A minibinder against a bacterial DUF4160 domain-containing protein

The starting design was a 90-residue helical minibinder that sat against a bacterial DUF4160 domain-containing protein, mainly through its first and third helices. All structures and binding outcomes described here were predicted by computation, and none was measured.

Target sequence: MPTILYILGWRIFFYSNEGEEPIHVHAQKGDMECKFWIDEEIMDIREAIGYNLTPKARKEIRKIIFQNFDLIVQSWKEYFKS

Starting design: ASFHAIIRIVIARMEERRERRRAAGLSDNPEEEEDEEGTTEMSLYEGYILLLAAISRMEAAGEDLAVAARLRAAADRRDLDELLRISRSL

A model of the two together, with the target as the first chain:
């Protein structure tokens, strides 16, 4: 599970075996787990999974993902390029 | 250049968001958006995060610095109307 970033207690990562799925990112903090599909064309994200995710925590992780959007996309593409 | 396309896309989505909020009688101030919890749409607040990141990349690349300065000044004031005017010339 390559880790992209550790910030504010959030671990932001992807699974090495999910490279054939559309681009996305996972985030984990405590018992909170979430997954966001990434739409590069419009520079947006769409929540796929939000387990134990409070409204405040959702705002926090969305902010982190948008602040690091290019890093997250670049990390995915570099790891899964064939 | 590619920074122009990213900036136009982000500004257009911010305007779509603002228009939707105005139609619903909601504030278009990014600091007052916190009442739409659970939404999957990019907020005005998130749009400014993306926009400022794109402007910073433009500045770091040394491309179109006069345009970047105009964009940054408008973004710092949260002046979406001026951002829209600038984007039409990109």
């Amino acid at each position: 599970m390559p880790t992209i970033l550790y910030i504010l207690g959030w671990r932001i990562f992807f699974y090495s075996n999910e490279g054939e799925e559309p681009i996305h990112v996972h985030a984990q903090k405590g018992d909170m787990e979430c997954k966001f599909w990434i739409d590069e064309e419009i520079m947006d994200i769409r929540e796929a999974i939000g387990y134990n995710l409070t409204p405040k925590a959702r705002k926090e992780i969305r902010k982190i993902i948008f602040q690091n959007f290019d890093l997250i996309v670049q990390s995915w593409k570099e790891y899964f390029k064939s | 250049a590619s920074f122009h396309a990213i900036i136009r896309i982000v500004i257009a989505r911010m305007e779509e968001r603002r228009e939707r909020r105005r139609a619903a009688g909601l504030s278009d101030n990014p600091e007052e958006e916190e009442d739409e919890e659970g939404t999957t749409e990019m907020s005005l607040y998130e749009g400014y995060i993306l926009l400022l990141a794109a402007i910073s990349r433009m500045e770091a690349a040394g491309e179109d610095l006069a345009v970047a300065a105009r964009l940054r000044a408008a973004a710092d004031r949260r002046d979406l109307d001026e951002l829209l005017r600038i984007s039409r010339s990109l």

On the binder's first helix, Ile6 lay against target Met43 and Ile9 against target Ile42, while Arg13 formed a salt bridge with target Asp44. Binder Glu41, in a loop, made a backbone hydrogen bond to target Arg62. The third helix faced a helical stretch of the target, where binder Tyr45 hydrogen-bonded to Lys63, binder Glu46 paired with Arg62 and binder Arg57 paired with Asp70. Between these charged pairs, binder Ile49 rested against target Lys63, Phe66 and Gln67, and binder Leu50 against target Met43, Phe66 and Phe69. Every replacement below was made in the binder, on the running best at that point.

Design 1. E46R and R57H together lowered predicted affinity relative to the start. Binder Glu46 had lain against target Arg62 and Phe66, forming a salt bridge with the arginine, and binder Arg57 had bridged to target Asp70. The variant could not be placed reliably, so its contacts were unknown. Arginine at 46 would face a like charge, and histidine at 57 would be mostly neutral, but this design did not separate the two effects.

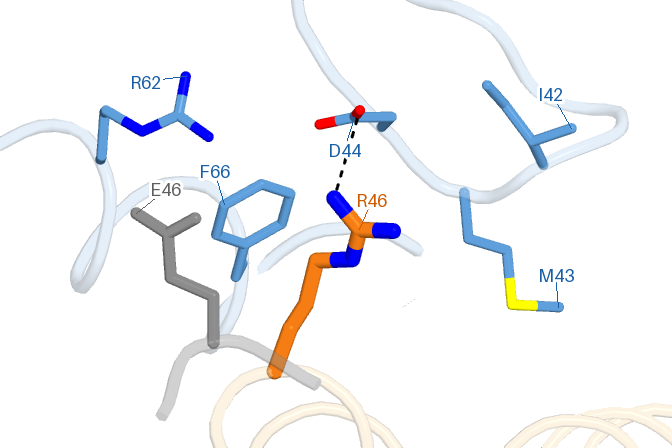
E46R is shown with the old side chain in gray, the new one in orange, and target Ile42, Met43, Asp44, Arg62 and Phe66 in blue. Here and below, any dashes link polar atoms that lie close in one sampled model; the description keeps to bonds found in a majority of the models.

Design 2. With E46T alone, predicted affinity was much lower. No dependable binding arrangement emerged. Threonine is short and uncharged, so it probably could neither pair with target Arg62 nor reach across target Phe66 as the glutamate had.

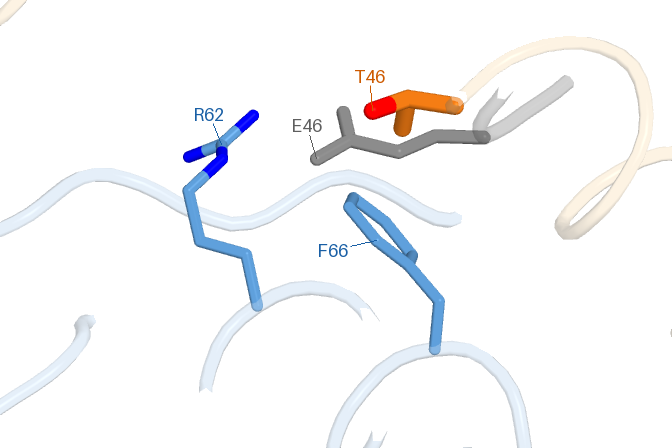
E46T is shown beside target Arg62 and Phe66.

Design 3. Combining E46T with I49T also gave much lower predicted affinity than the start. Binder Ile49 had offered a nonpolar surface to target Lys63, Phe66 and Gln67, and threonine would make it smaller and more polar. The binder's placement was again uncertain, however, and since E46T had caused a large loss by itself, the cost of I49T remained unknown.

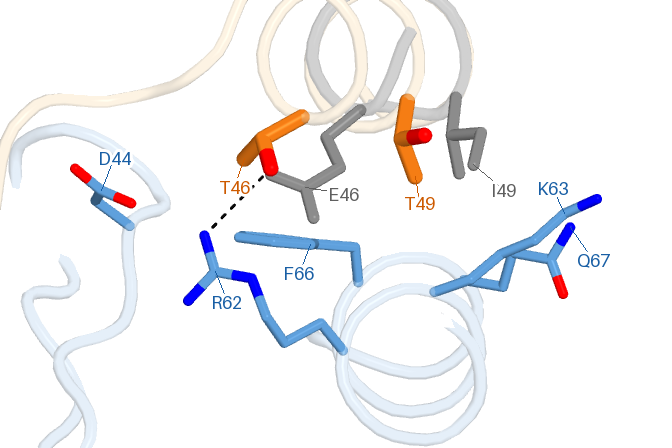
E46T and I49T appear with target Asp44, Arg62, Lys63, Phe66 and Gln67.

Design 4. The replacement E46L led to lower predicted affinity. Leucine suits a helix and could in principle cover target Phe66, but it has no charge to offer target Arg62. The missing salt bridge was a likely cause, although the modelled complex was too uncertain to confirm it.

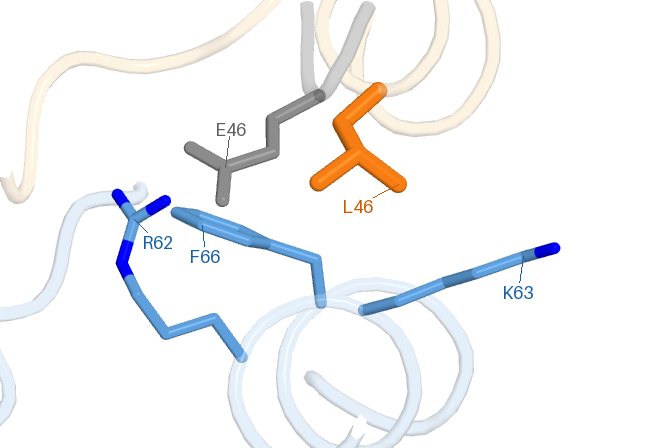
E46L is drawn near target Arg62, Lys63 and Phe66.

Design 5. E46M left predicted affinity much lower, and the start remained the running best. Methionine is long and flexible like glutamate, yet it too yielded no trustworthy pose. Every replacement at 46 had removed the negative charge facing target Arg62, which suggested that reach alone was insufficient. The contacts did not explain why the losses differed in size.

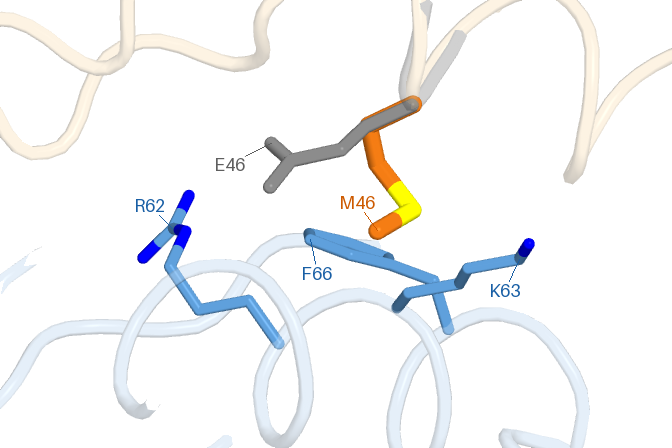
E46M is laid onto the earlier design's pose, with target Arg62, Lys63 and Phe66.

Design 6. After M42Y, predicted affinity was about the same, and the replacement was not kept. In the binder's loop, Met42 had grazed target Met43, Asp44, Arg62 and Phe66, whereas tyrosine grazed only Arg62 and the binder shifted. Binder Glu34 gained a salt bridge with target Lys63, binder Glu36 a backbone hydrogen bond to target Lys59, and binder Arg57 a contact with target Met43. Binder Leu50 left target Phe69, so gains and losses may have cancelled.

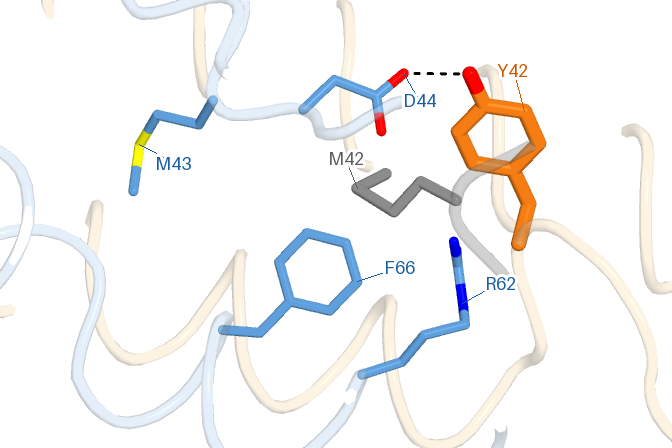
M42Y is shown among target Met43, Asp44, Arg62 and Phe66.

Design 7. T40G gave much higher predicted affinity and became the running best. Thr40, in the same binder loop, had only brushed target Asp44 and Ile45, and glycine was similarly loose against target Ile45 and Arg62. The gains lay elsewhere: binder Glu34 settled against target Lys63 in a salt bridge, and binder Glu36 made a backbone hydrogen bond to target Lys59. Glycine allows backbone angles that threonine resists, which may have let the loop seat more comfortably. Similar bonds had appeared in design 6 without benefit, so they were probably only part of the reason.

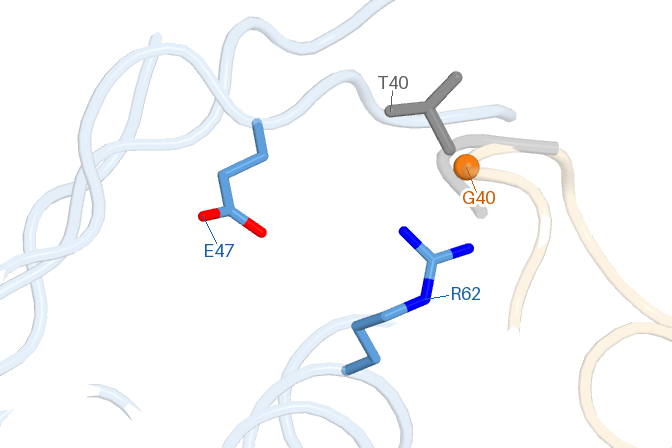
T40G appears with target Glu47 and Arg62.

Design 8. Predicted affinity fell sharply with G40Q. Unlike glycine, the glutamine lay against target Glu47 and hydrogen-bonded to its backbone, but binder Glu34 lost its close fit against target Lys63. With both threonine and glutamine far behind glycine, backbone freedom or small size seemed to matter more here than added contact.

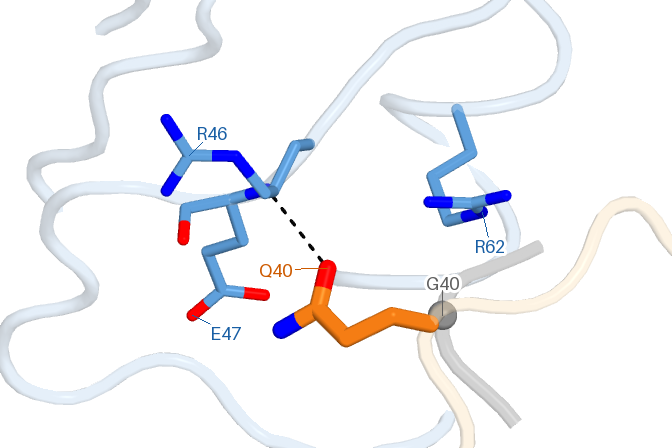
G40Q is drawn with target Arg46, Glu47 and Arg62.

Design 9. A53S left predicted affinity essentially unchanged and was not carried forward. On the binder's third helix, Ala53 had made glancing contact with target Gln67, and serine added a hydrogen bond to that residue's backbone. A hydroxyl must give up water to form such a bond, which may explain the even trade.

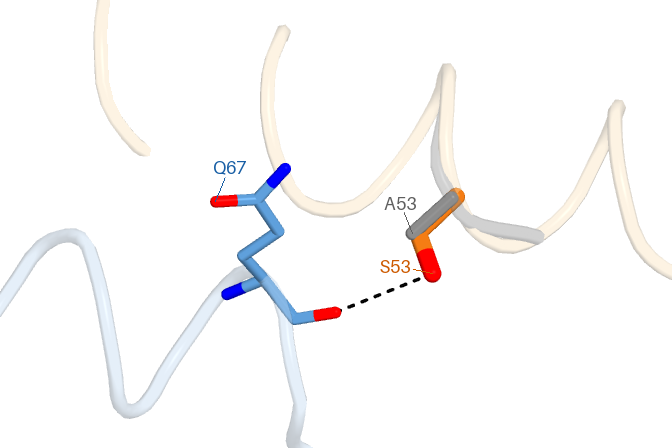
A53S is shown next to target Gln67.

Design 10. The design carrying I6L had much lower predicted affinity. In the running best, binder Ile6 only skimmed target Met43, and leucine pressed more fully against it. Meanwhile binder Glu34 lost its backbone hydrogen bond to target Lys59, along with its packing and salt bridge at target Lys63. The altered side-chain shape may have nudged the binder, tightening one spot at the expense of another.

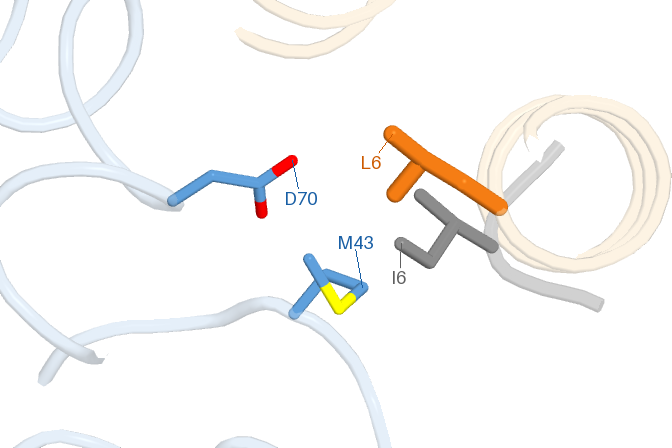
I6L appears beside target Met43 and Asp70.

Design 11. Y45A lowered predicted affinity. The binder's tyrosine had lain along target Lys63, whereas alanine made no lasting contact with the target. Binder Glu34 also stopped nestling against that lysine, and binder Glu36 lost its backbone hydrogen bond to target Lys59. A new salt bridge from binder Asp35 to target Lys59 apparently did not compensate. The ring probably helped to hold Lys63 in place by covering its hydrocarbon stem.

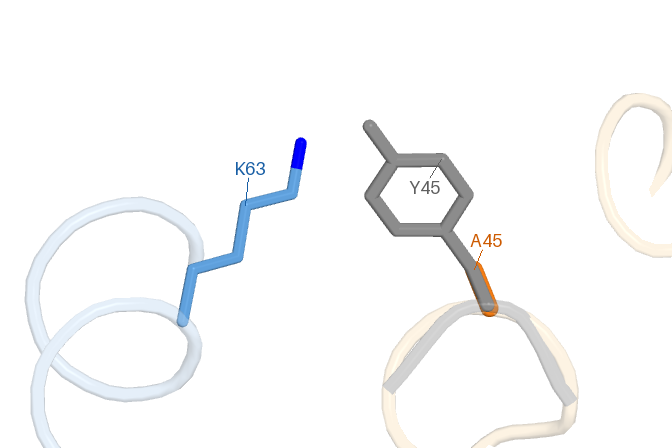
Y45A is drawn with target Lys63.

Design 12. With Y45R, predicted affinity was again lower than in the running best. In place of the ring's contact, arginine brought positive charge close to target Lys59 and Lys63, and binder Glu34 lost its hold on both. Repulsion plausibly contributed, though the alanine result suggested that losing the ring was costly in itself.

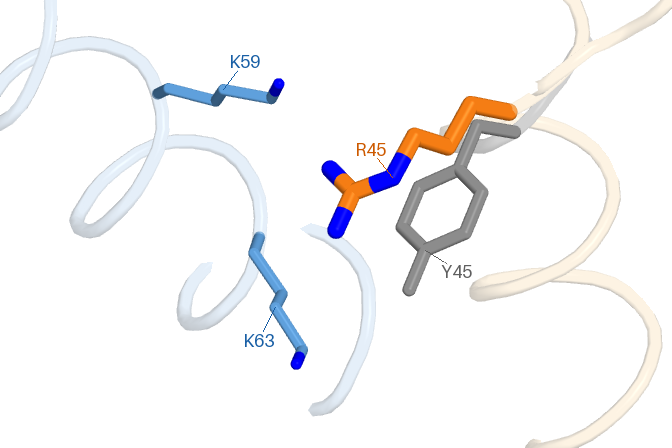
Y45R is shown with target Lys59 and Lys63.

Design 13. I6R and T39D together raised predicted affinity, and both entered the running best. Where binder Ile6 had skimmed target Met43, arginine lay against it and reached target Asp70 to form a salt bridge. Unlike leucine, it did so without any loss at binder Glu34. Position 39 in the binder's loop had no persistent target contact as either threonine or aspartate. The contacts offered an explanation only for Arg6, but neither replacement was tested alone, so the gain belonged to the pair.

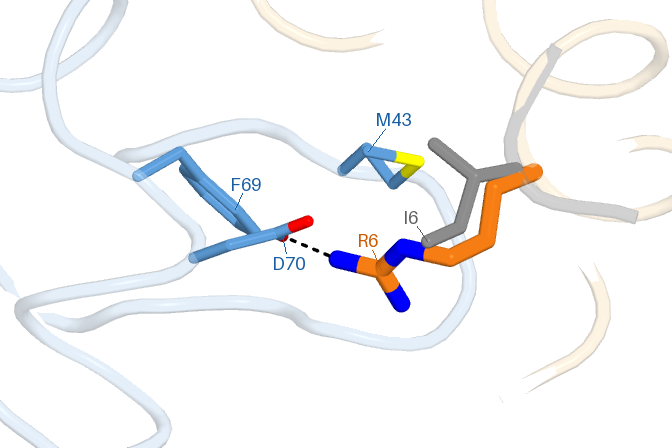
I6R appears with target Met43, Phe69 and Asp70.

Design 14. R57S made no appreciable difference to predicted affinity, and Arg57 stayed. Serine gave up the binder arginine's salt bridge with target Asp70 and scarcely reached that residue. Binder Arg6 now also paired with Asp70, which may have made the bridge from 57 dispensable.

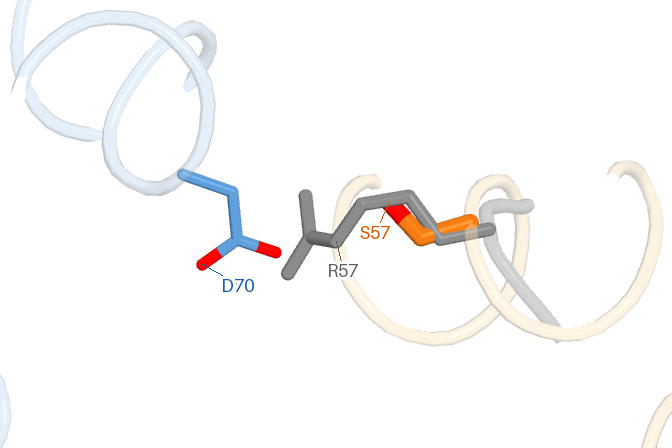
R57S is drawn beside target Asp70.

Design 15. With M42L and R57S combined, predicted affinity held about level, and neither was kept. Binder Leu42 preserved methionine's contact with target Phe66 but not its backbone hydrogen bond to target Asp44, and binder Ser57 hydrogen-bonded to target Asp70 in place of the salt bridge. Binder Arg13 gained a hydrogen bond to the backbone of target Met43, while binder Ile9 lost contact with that methionine and binder Glu41 drew near the like charge of target Asp44. These changes appeared to offset one another.

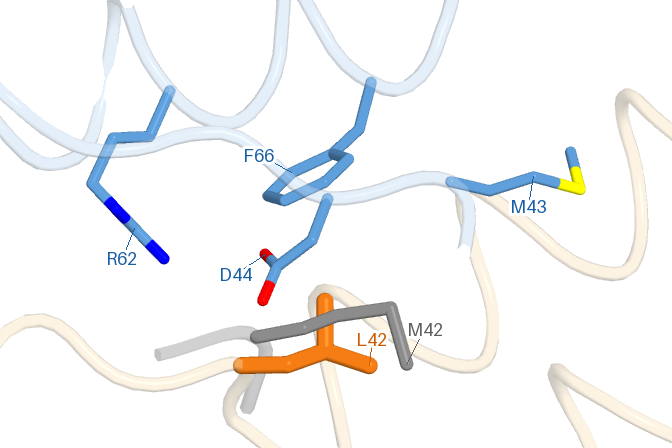
M42L is shown with target Met43, Asp44, Arg62 and Phe66.

Design 16. A54V brought higher predicted affinity and was carried forward. On the binder's third helix, Ala54 had made no consistent target contact, while valine just reached target Met43 and Asp70. The larger side chain may have filled a little space at the edge of the interface, but such light contacts did not fully explain the gain.

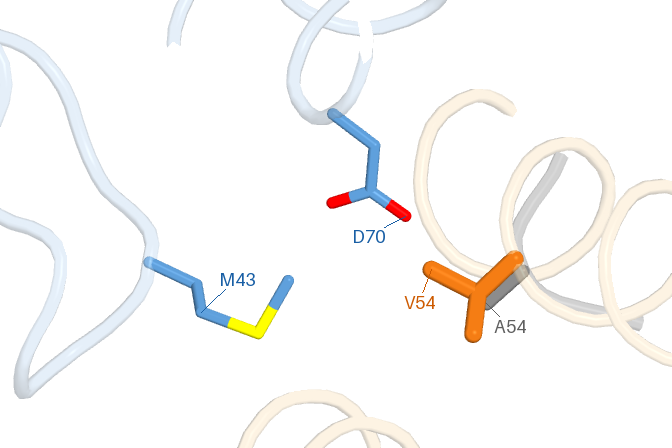
A54V appears near target Met43 and Asp70.

Design 16 was the best overall. It carried I6R, T39D, T40G and A54V, its interface was modelled with confidence, and its predicted affinity was much higher than that of the start.

Final design: ASFHARIRIVIARMEERRERRRAAGLSDNPEEEEDEEGDGEMSLYEGYILLLAVISRMEAAGEDLAVAARLRAAADRRDLDELLRISRSL

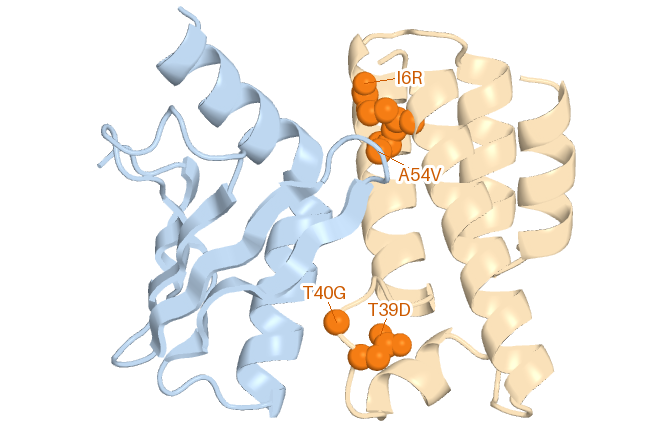
The whole final complex is shown with the target in pale blue, the binder in pale orange, and the side chains that differ from the start as orange spheres.

The predictions favored a binder that covered the target's nonpolar Ile42, Met43, Phe66 and Phe69 and matched the charges around them. Binder Ile9, Val10, Met42, Ile49 and Leu50 supplied that cover, and binder Arg13 paired with target Asp44, although of these only position 42 was varied alone. The clearest preferences were for glutamate at binder position 46, opposite target Arg62, and glycine at loop position 40. Tyrosine at 45 was preferred against target Lys63, as was valine over alanine at 54. Arginine at 6, spanning target Met43 and Asp70, was favored in company with aspartate at 39.

Binder positions 42 and 53 tolerated the replacements tried, and 57 accepted serine with Arg6 present. The predictions argued against removing the acid at 46, putting threonine or glutamine at 40, using leucine at 6, or trading the ring at 45 for a small or positive side chain. They also disfavored designs that loosened binder Glu34 from target Lys63, even when the replaced residue gained contact of its own.